# A nanobody against a fungal glycolipid transfer protein domain

The target is a glycolipid transfer protein domain-containing protein from Basidiomycota.

Target sequence: MAPYLERVKSFADVPVTDAGVDTLQFLEACEGLVGLFDLLGSTAFAVVQSDLRGNITKVRTRYDAHPAQSGTLEQLVENEKGEKKRVATEGLMWLLRGLSFTCKSLQNAQGDKTQELAPAFTKGYENSLKQYHNFVVKGVFSVAMKACPYRKDFYAKLAADPEGGEPASQEKVDAELDKWLAALDAIVKRMEEFYAKGGHSKGL

Starting nanobody, numbered sequentially: QLQLVESGGGLVQAGGSLRLSCTASGSGKILGWFRQGPGKEREFVAYIIVITGSTYYADSVKGRFTISRDNAKNTLYLQMNSLKSEDTAVYYCAAILGLISGRNVWGKGTRVTVSS

A model of the two together, with the target as the first chain:
Amino acid sequence: MAPYLERVKSFADVPVTDAGVDTLQFLEACEGLVGLFDLLGSTAFAVVQSDLRGNITKVRTRYDAHPAQSGTLEQLVENEKGEKKRVATEGLMWLLRGLSFTCKSLQNAQGDKTQELAPAFTKGYENSLKQYHNFVVKGVFSVAMKACPYRKDFYAKLAADPEGGEPASQEKVDAELDKWLAALDAIVKRMEEFYAKGGHSKGL
Amino acid sequence: QLQLVESGGGLVQAGGSLRLSCTASGSGKILGWFRQGPGKEREFVAYIIVITGSTYYADSVKGRFTISRDNAKNTLYLQMNSLKSEDTAVYYCAAILGLISGRNVWGKGTRVTVSS
């Protein structure tokens, strides 16, 4: 039928207004990113997927309990501000950090067509999650990143039609991936600025 | 709070074997063994991903050490064969509770001494 990025909710289609990032559509797009780790083909990333899904669930649970006050991510975080445990605010913070890792890793791969995924993901990790981790967690990530597939195998999976149709051209995959990454990057940066300005990471 | 207790350390002659155990009061997403030799930094030995059962080893121990887990008893094992003097260390059990967040806990360690 279609290449992977046409079969998931794109971050480019998530509404972003002055009020904020649409919560439900953002979470739907996040599921597409979580599913992308299946194309990496390494069981070493299964825990990354589990963590991302757990954080998606924390945000979704807040939305379901307070839908009128959670229409955007910013509203959801502000509405939780007075509560003793800010489960969704913390979950969203770590979700965004995982999204930043993924975004930076794939941007590295897109920015240098000769670079294999292991070094691309290693640089992404160094510029995102590494600052929060001790040597134990760094060691586990090092093993996971060495288990990345060859670049060509991953990009072939992005291009493939699981229904057996003709795979998308590399030009189409690159264009769709660049658009997807640009939108994801913009959302992550907006939310990082929001957390910084409001001090929403304090005590977390 | 998750607590981890290591056991099974001791003195063993080079070429010998030991089996370390780590009992846990709960579960983590990744369970692993780390070690610290005399005057050295702590280093990775082996870990297991709980949900998949996949195992990973440091190059220095591949083929000699086997990590395993008894899910029913919440117990992690490290079978150490063909021990060398450089395997002398305090061995620590660790659990990673959140990989992205980096939340982890450690046991107090069990000493392994390999004599020549």
């Amino acid at each position: 039928m279609a290449p992977y990025l046409e079969r998931v909710k794109s971050f480019a289609d998530v509404p972003v207004t002055d009020a904020g990032v649409d919560t439900l559509q953002f979470l739907e797009a996040c599921e597409g990113l979580v599913g992308l780790f299946d194309l990496l083909g390494s069981t070493a990333f299964a825990v990354v997927q589990s963590d991302l899904r757990g954080n998606i669930t924390k945000v979704r649970t807040r939305y379901d309990a307070h839908p009128a006050q959670s229409g955007t991510l910013e509203q959801l975080v502000e509405n939780e501000k007075g509560e003793k445990k800010r489960v969704a605010t913390e979950g969203l913070m770590w979700l965004l950090r995982g999204l930043s890792f993924t975004c930076k890793s794939l941007q590295n791969a897109q920015g240098d067509k000769t670079q294999e995924l292991a070094p691309a993901f290693t640089k992404g990790y160094e510029n995102s999650l590494k600052q929060y981790h001790n040597f134990v967690v760094k060691g586990v990530f090092s093993v996971a990143m060495k288990a990345c597939p060859y670049r060509k195998d991953f990009y072939a999976k992005l291009a493939a039609d699981p229904e057996g149709g003709e795979p998308a051209s590399q030009e189409k995959v690159d264009a769709e991936l660049d658009k997807w990454l640009a939108a994801l990057d913009a959302i992550v940066k907006r939310m990082e600025e929001f957390y910084a300005k409001g001090g929403h990471s304090k005590g977390l | 709070q998750l607590q981890l207790v290591e056991s099974g350390g001791g003195l063993v002659q080079a070429g010998g074997s030991l089996r370390l155990s780590c009992t846990a009061s709960g579960s983590g997403k990744i369970l692993g063994w780390f070690r610290q030799g005399p005057g050295k930094e702590r280093e990775f030995v082996a870990y297991i991903i709980v949900i998949t059962g996949s195992t990973y080893y440091a190059d220095s121990v591949k083929g000699r050490f086997t990590i395993s887990r008894d899910n029913a008893k919440n117990t992690l094992y490290l079978q150490m064969n063909s021990l060398k003097s450089e395997d002398t260390a305090v061995y620590y059990c660790a659990a990673i509770l959140g990989l992205i967040s980096g939340r982890n806990v450690w046991g107090k360690g069990t000493r392994v001494t390999v004599s020549s």

Every structure and binding outcome here comes from computation rather than experiment.

## CDR2 and the CDR3 tip

Step 1. In the binder's CDR2, Tyr47 packs against target Val140 and Val143 and hydrogen-bonds to Val140's backbone, while Thr52 touches target Thr43. Would Y47V/T52Q strengthen the grip on the target?

Prediction: No, it weakens the grip greatly. Val47 keeps only the Val140 packing, Gln52 grazes the surface, and binder Lys29 loses its salt bridge to target Asp51. Valine may be too small to replace the ring.

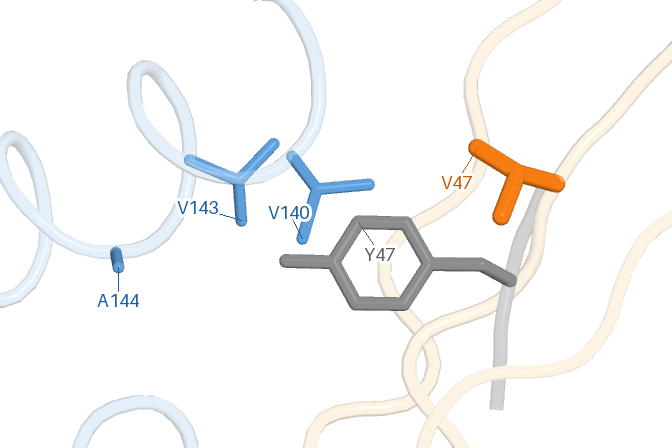
Y47V beside target Val140, Val143 and Ala144, with the old side chain gray, the new one orange and target residues blue. Dashes in these pictures mark polar contacts in a single prediction; the description keeps to bonds found in a majority of the models.

Step 2. In CDR3, Ile100 nestles against target Asp51, Leu52, Gly98 and Leu129, its backbone hydrogen-bonding to Asp51 and His133. True or false: replacing it along with Thr52, in T52Q/I100Y, makes a weaker binder.

Prediction: True, far weaker. No reliable binding pose emerges. Tyrosine may crowd this recess, though T52Q could also contribute.

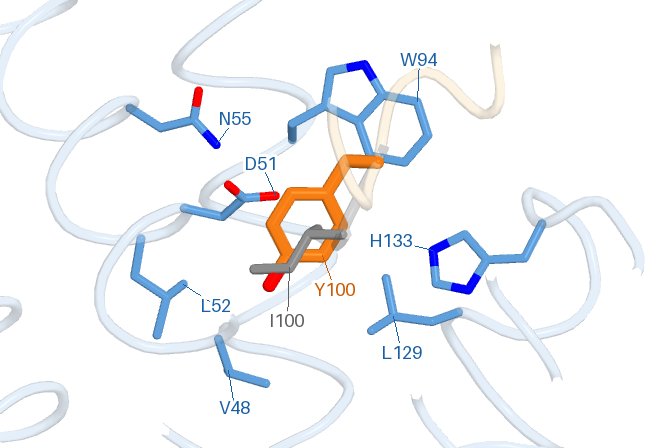
I100Y among target Asp51, Leu52, Trp94, Leu129 and His133.

Step 3. Binder Leu99 lies against target Val47, Val140 and Phe141, with backbone hydrogen bonds to Asp51 and His133. Binder Ser101 touches target Trp94. Does L99F/S101V make the association less stable?

Prediction: Yes, it becomes less stable. Val101 still touches Trp94, and Phe99 adds target Val48 but loses the His133 bond. The larger ring may displace the loop's backbone.

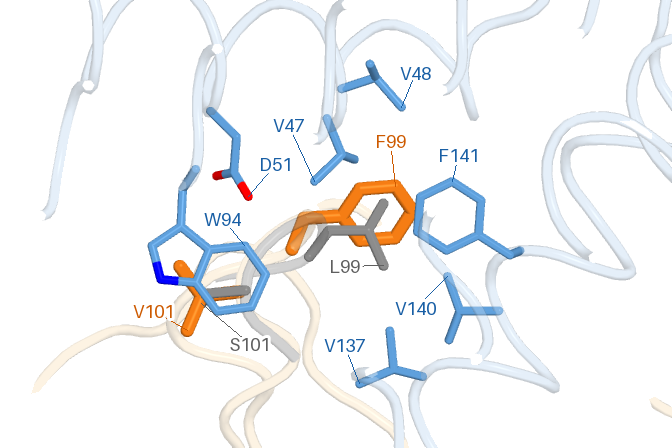
L99F/S101V with target Val47, Val48, Trp94, Val140 and Phe141.

Step 4. Further along CDR3 from Leu99, Asn104 hydrogen-bonds to target Asn134. How would L99Y/N104L change the interaction?

Prediction: It would weaken it. Tyr99 loses target Val140, Phe141 and His133, Leu104 only brushes Asn134, and binder Lys29 loses its salt bridge. Poor ring fit and the missing amide are both plausible causes.

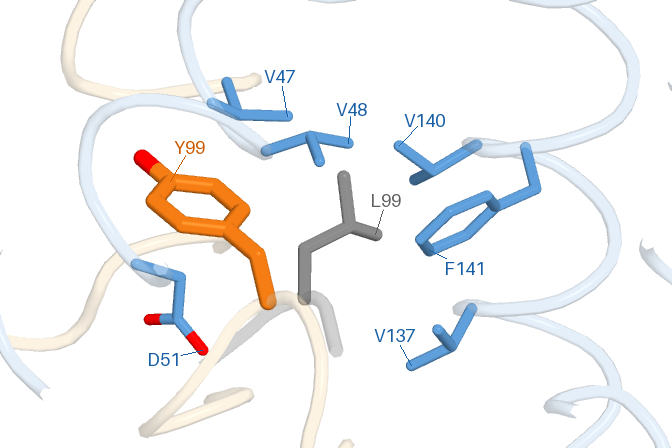
L99Y near target Val47, Asp51, Val140 and Phe141.

Step 5. Ile49 in CDR2 rests on target Ala44 and Val47. Would I49K/N104S, which also shortens the partner of target Asn134, strengthen the grip?

Prediction: No, it weakens it. Ser104 keeps the Asn134 bond and Lys49 bonds to target Thr43's backbone, but binder Tyr47 and Ser54 lose hydrogen bonds. A long, charged side chain may be hard to accommodate here.

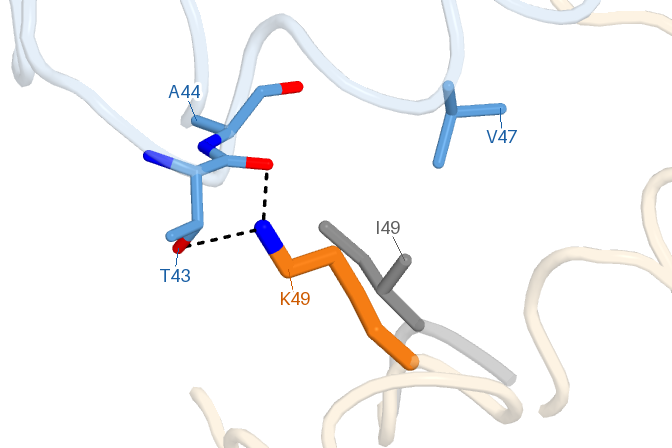
I49K beside target Thr43, Ala44 and Val47.

Step 6. Binder Tyr56 hydrogen-bonds to target Thr43 and the Ala44 backbone, and leans on Ala44 and Val143. True or false: Y56L/L99N, which also replaces the leucine facing target Phe141, makes a weaker binder.

Prediction: True, much weaker. The complex cannot be modelled with confidence. Leucine lacks tyrosine's hydroxyl, and asparagine probably suits the hydrophobic patch poorly, so either could be responsible.

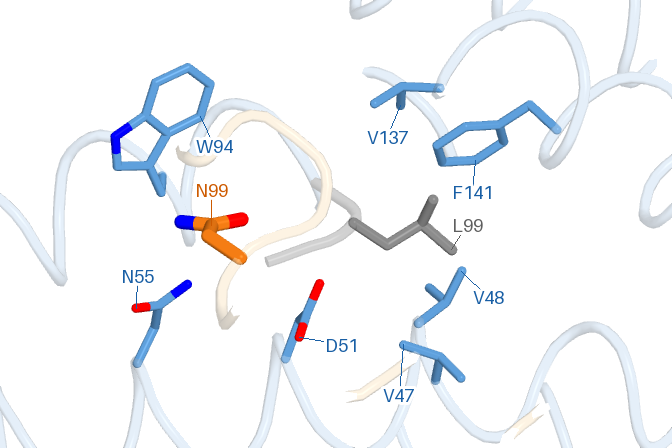
L99N, laid onto the earlier design's pose, near target Val47, Val48, Asp51 and Phe141.

## Around target Asp51 and Thr43

Step 7. The starting design remains the current lead. Its Ile51 skims target Ala46, and its Gly98 skims target Asp51. Does I51K/G98N make the association less stable?

Prediction: No, it becomes more stable, and this variant becomes the current lead. Lys51 makes no lasting contact, while Asn98 packs against target Asp51. Binder Lys29 gains a hydrogen bond to target Ser50, and Ile100 trades target Gly98 for Val48 and Trp94. Replacing glycine may steady CDR3, but neither mutation is tested alone.

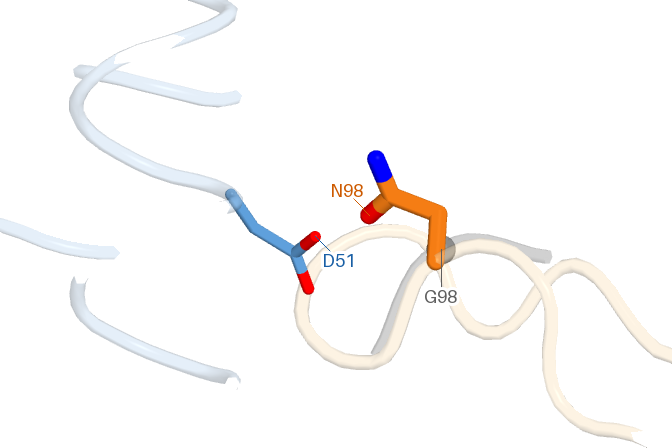
G98N next to target Asp51.

Step 8. Binder Leu99 occupies the hydrophobic patch, with Ser101 beside target Trp94. How would L99R/S101E change the interaction?

Prediction: It would weaken it severely. No dependable pose is found, possibly because burying charges against nonpolar side chains is costly.

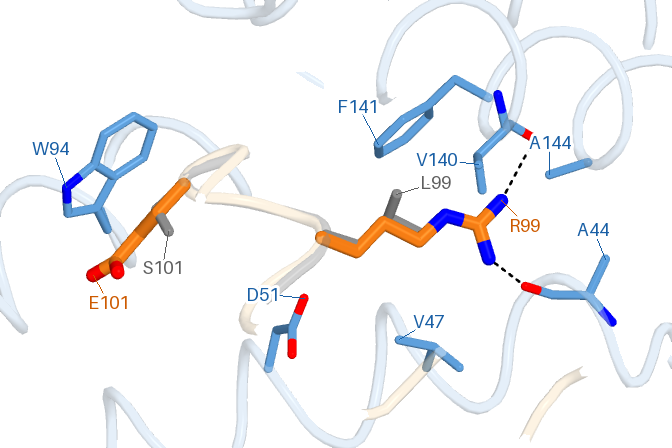
L99R/S101E with target Val47, Asp51, Trp94, Val140 and Phe141.

Step 9. Binder Ser54 touches and hydrogen-bonds to target Thr43, while Ala94, at CDR3's base, hardly reaches target Val136. Would S54E/A94R strengthen the grip?

Prediction: No, it weakens it. Glu54 keeps the Thr43 contacts and Arg94 packs against Val136, but CDR3 loses other contacts with target His133, Val136 and Val137. Arginine's bulk may nudge the loop away.

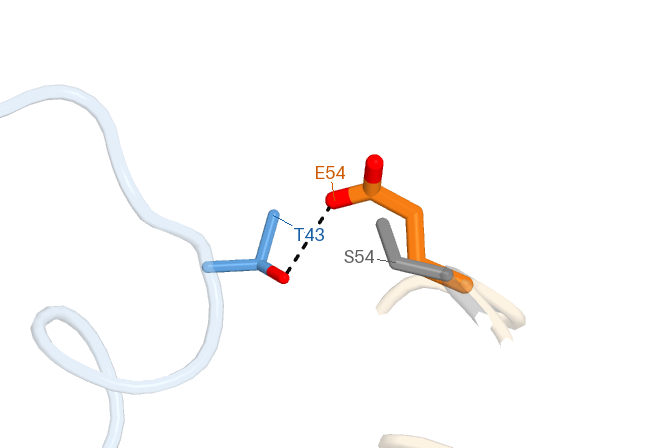
S54E beside target Thr43.

## The loops over target Val47

Step 10. Ile30 in CDR1 bridges target Val47 and Val140. True or false: I30T makes a weaker binder.

Prediction: True, it becomes weaker. Thr30 reaches only Val140, and binder Ile100 loses target Val48. Despite contacts gained elsewhere, the smaller, more polar side chain seems a poor bridge.

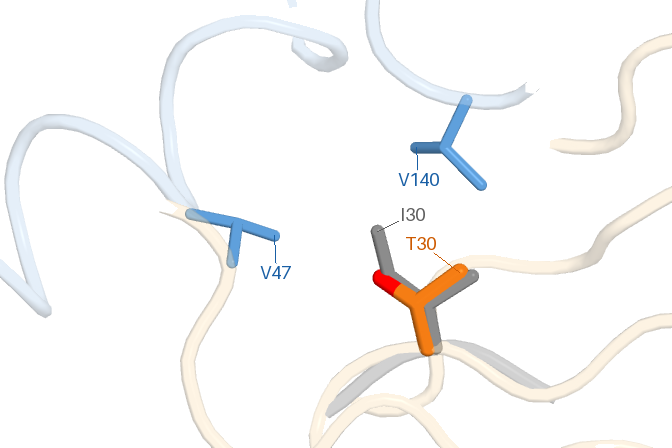
I30T with target Val47 and Val140.

Step 11. Binder Ile49 still rests on target Ala44 and Val47. Does I49Q make the association less stable?

Prediction: No, it becomes more stable, and I49Q joins the current lead. Gln49 retains Val47 and hydrogen-bonds to the backbone of target Thr43 and Ala44, although binder Tyr47 loses its hydrogen bond. A neutral amide probably satisfies this backbone without the cost of lysine's charge.

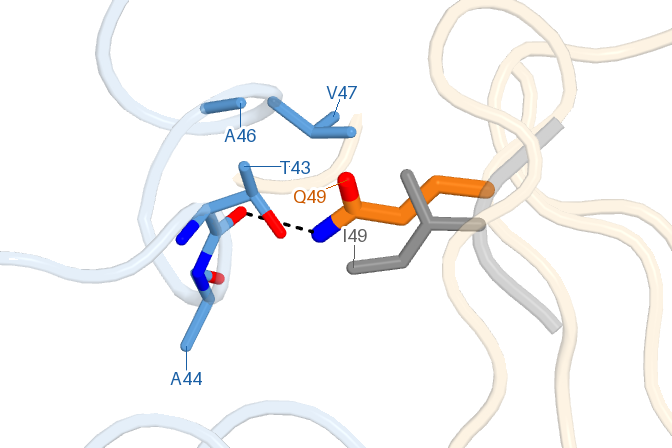
I49Q beside target Thr43, Ala44, Ala46 and Val47.

Step 12. Binder Lys29 touches target Val47, hydrogen-bonds to Ser50 and forms the Asp51 salt bridge. Binder Ile100 packs against target Asp51, Leu52 and Trp94, with backbone bonds to Asp51 and His133. How would K29E/I100A change the interaction?

Prediction: It would weaken it greatly. Glu29 puts a negative charge near Asp51, and Ala100 retains only Trp94. Repulsion and an underfilled recess probably both contribute.

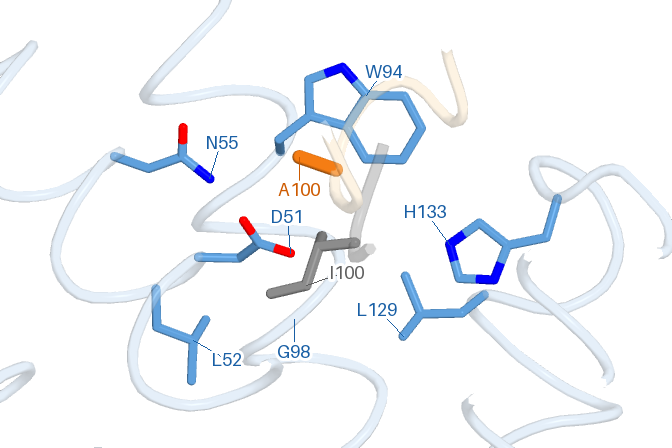
I100A among target Asp51, Leu52, Trp94, Leu129 and His133.

## The CDR2 rim and CDR3 stem

Step 13. In the current lead, Thr52 only brushes target Ala46. Would T52S strengthen the grip?

Prediction: No, binding stays roughly where it was, and the mutation is not kept. Ser52 has no steady contact, and binder Gln49 loses its bond to target Ala44. Threonine's methyl group seems to matter little at this rim.

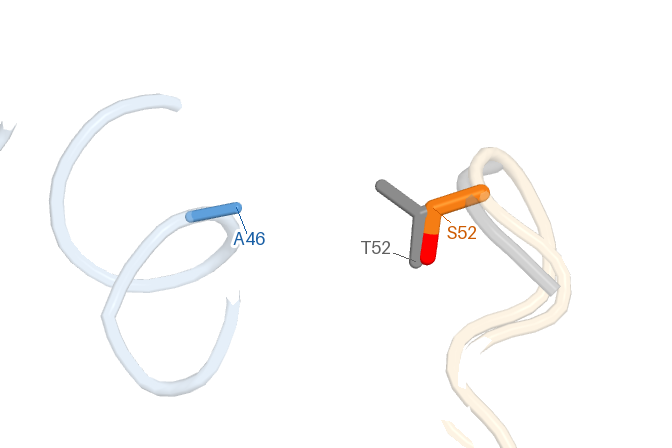
T52S near target Ala46.

Step 14. Binder Ser54 and Tyr56 both hydrogen-bond to target Thr43, and the tyrosine also holds target Ala44 and Val143. True or false: S54N/Y56V makes a weaker binder.

Prediction: True, it becomes weaker. Asn54 touches Thr43 without bonding, Val56 keeps only Val143, and binder Gln49 loses its Ala44 bond. The thinned hydrogen-bond network is the likely cause.

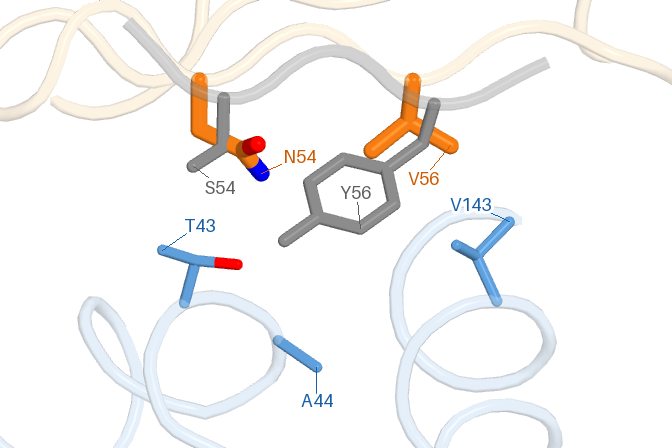
S54N/Y56V with target Thr43, Ala44 and Val143.

Step 15. Binder Ile96 covers target Val136, Val137 and Val140, while its neighbour Leu97 makes no steady contact. Does I96V/L97F make the association less stable?

Prediction: No, it becomes more stable, and both mutations are kept. Val96 only grazes Val136 and Val137, and Phe97 grazes target Asp51. Binder Asn104 gains target Val137, but binder Gln49 and Ile100 each lose a hydrogen bond. These contacts do not explain the improvement.

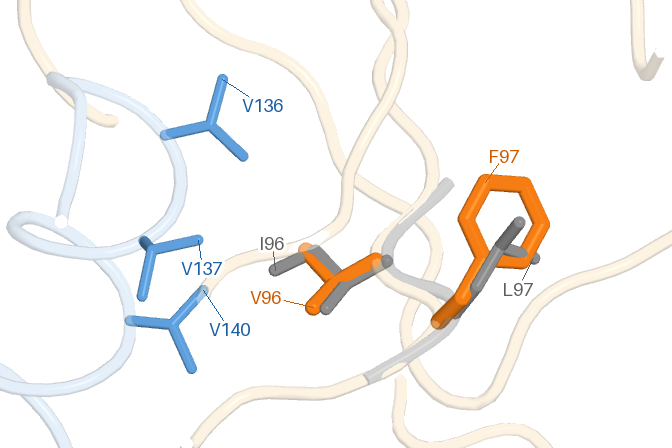
I96V/L97F with target Val136, Val137 and Val140.

## The whole interface

The best design carries I49Q/I51K/I96V/L97F/G98N and is predicted to bind far better than the start, with a confidently modelled interface.

Final sequence: QLQLVESGGGLVQAGGSLRLSCTASGSGKILGWFRQGPGKEREFVAYIQVKTGSTYYADSVKGRFTISRDNAKNTLYLQMNSLKSEDTAVYYCAAVFNLISGRNVWGKGTRVTVSS

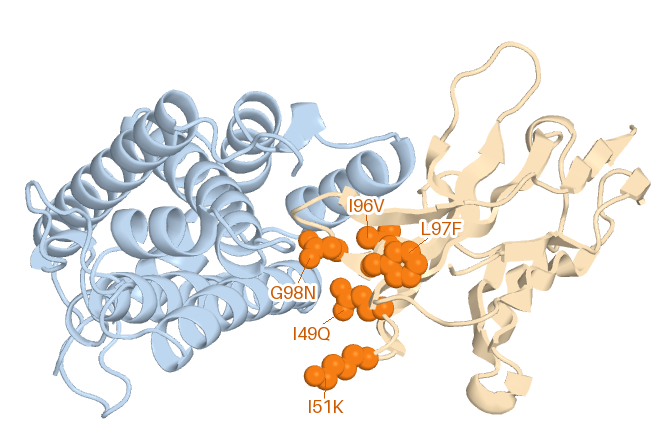
The final complex, with the target pale blue, the binder pale orange and side chains that differ from the start as orange spheres.

The predictions favor aliphatic side chains at the centre: binder Ile30 across target Val47 and Val140, binder Leu99 against those valines and Phe141, and binder Ile100 against target Leu52, Trp94 and Leu129. Binder Phe34, Phe44 and Trp106, never varied, add aromatic packing around target Phe135, Val136 and Val143.

Around that centre, they favor a positive Lys29 facing target Asp51, the Tyr47 ring over target Val140 and Val143, and neutral hydrogen-bonding groups (binder Gln49, Ser54 and Tyr56) along target Thr43 and Ala44. I51K/G98N and I96V/L97F are supported only as pairs.

They disfavor threonine at binder position 30. On the less direct evidence of paired mutations, they also disfavor aromatic, polar or charged residues at 99, tyrosine or alanine at 100, lysine at 49, glutamate at 29, arginine at 94, and loss of the tyrosines at 47 and 56.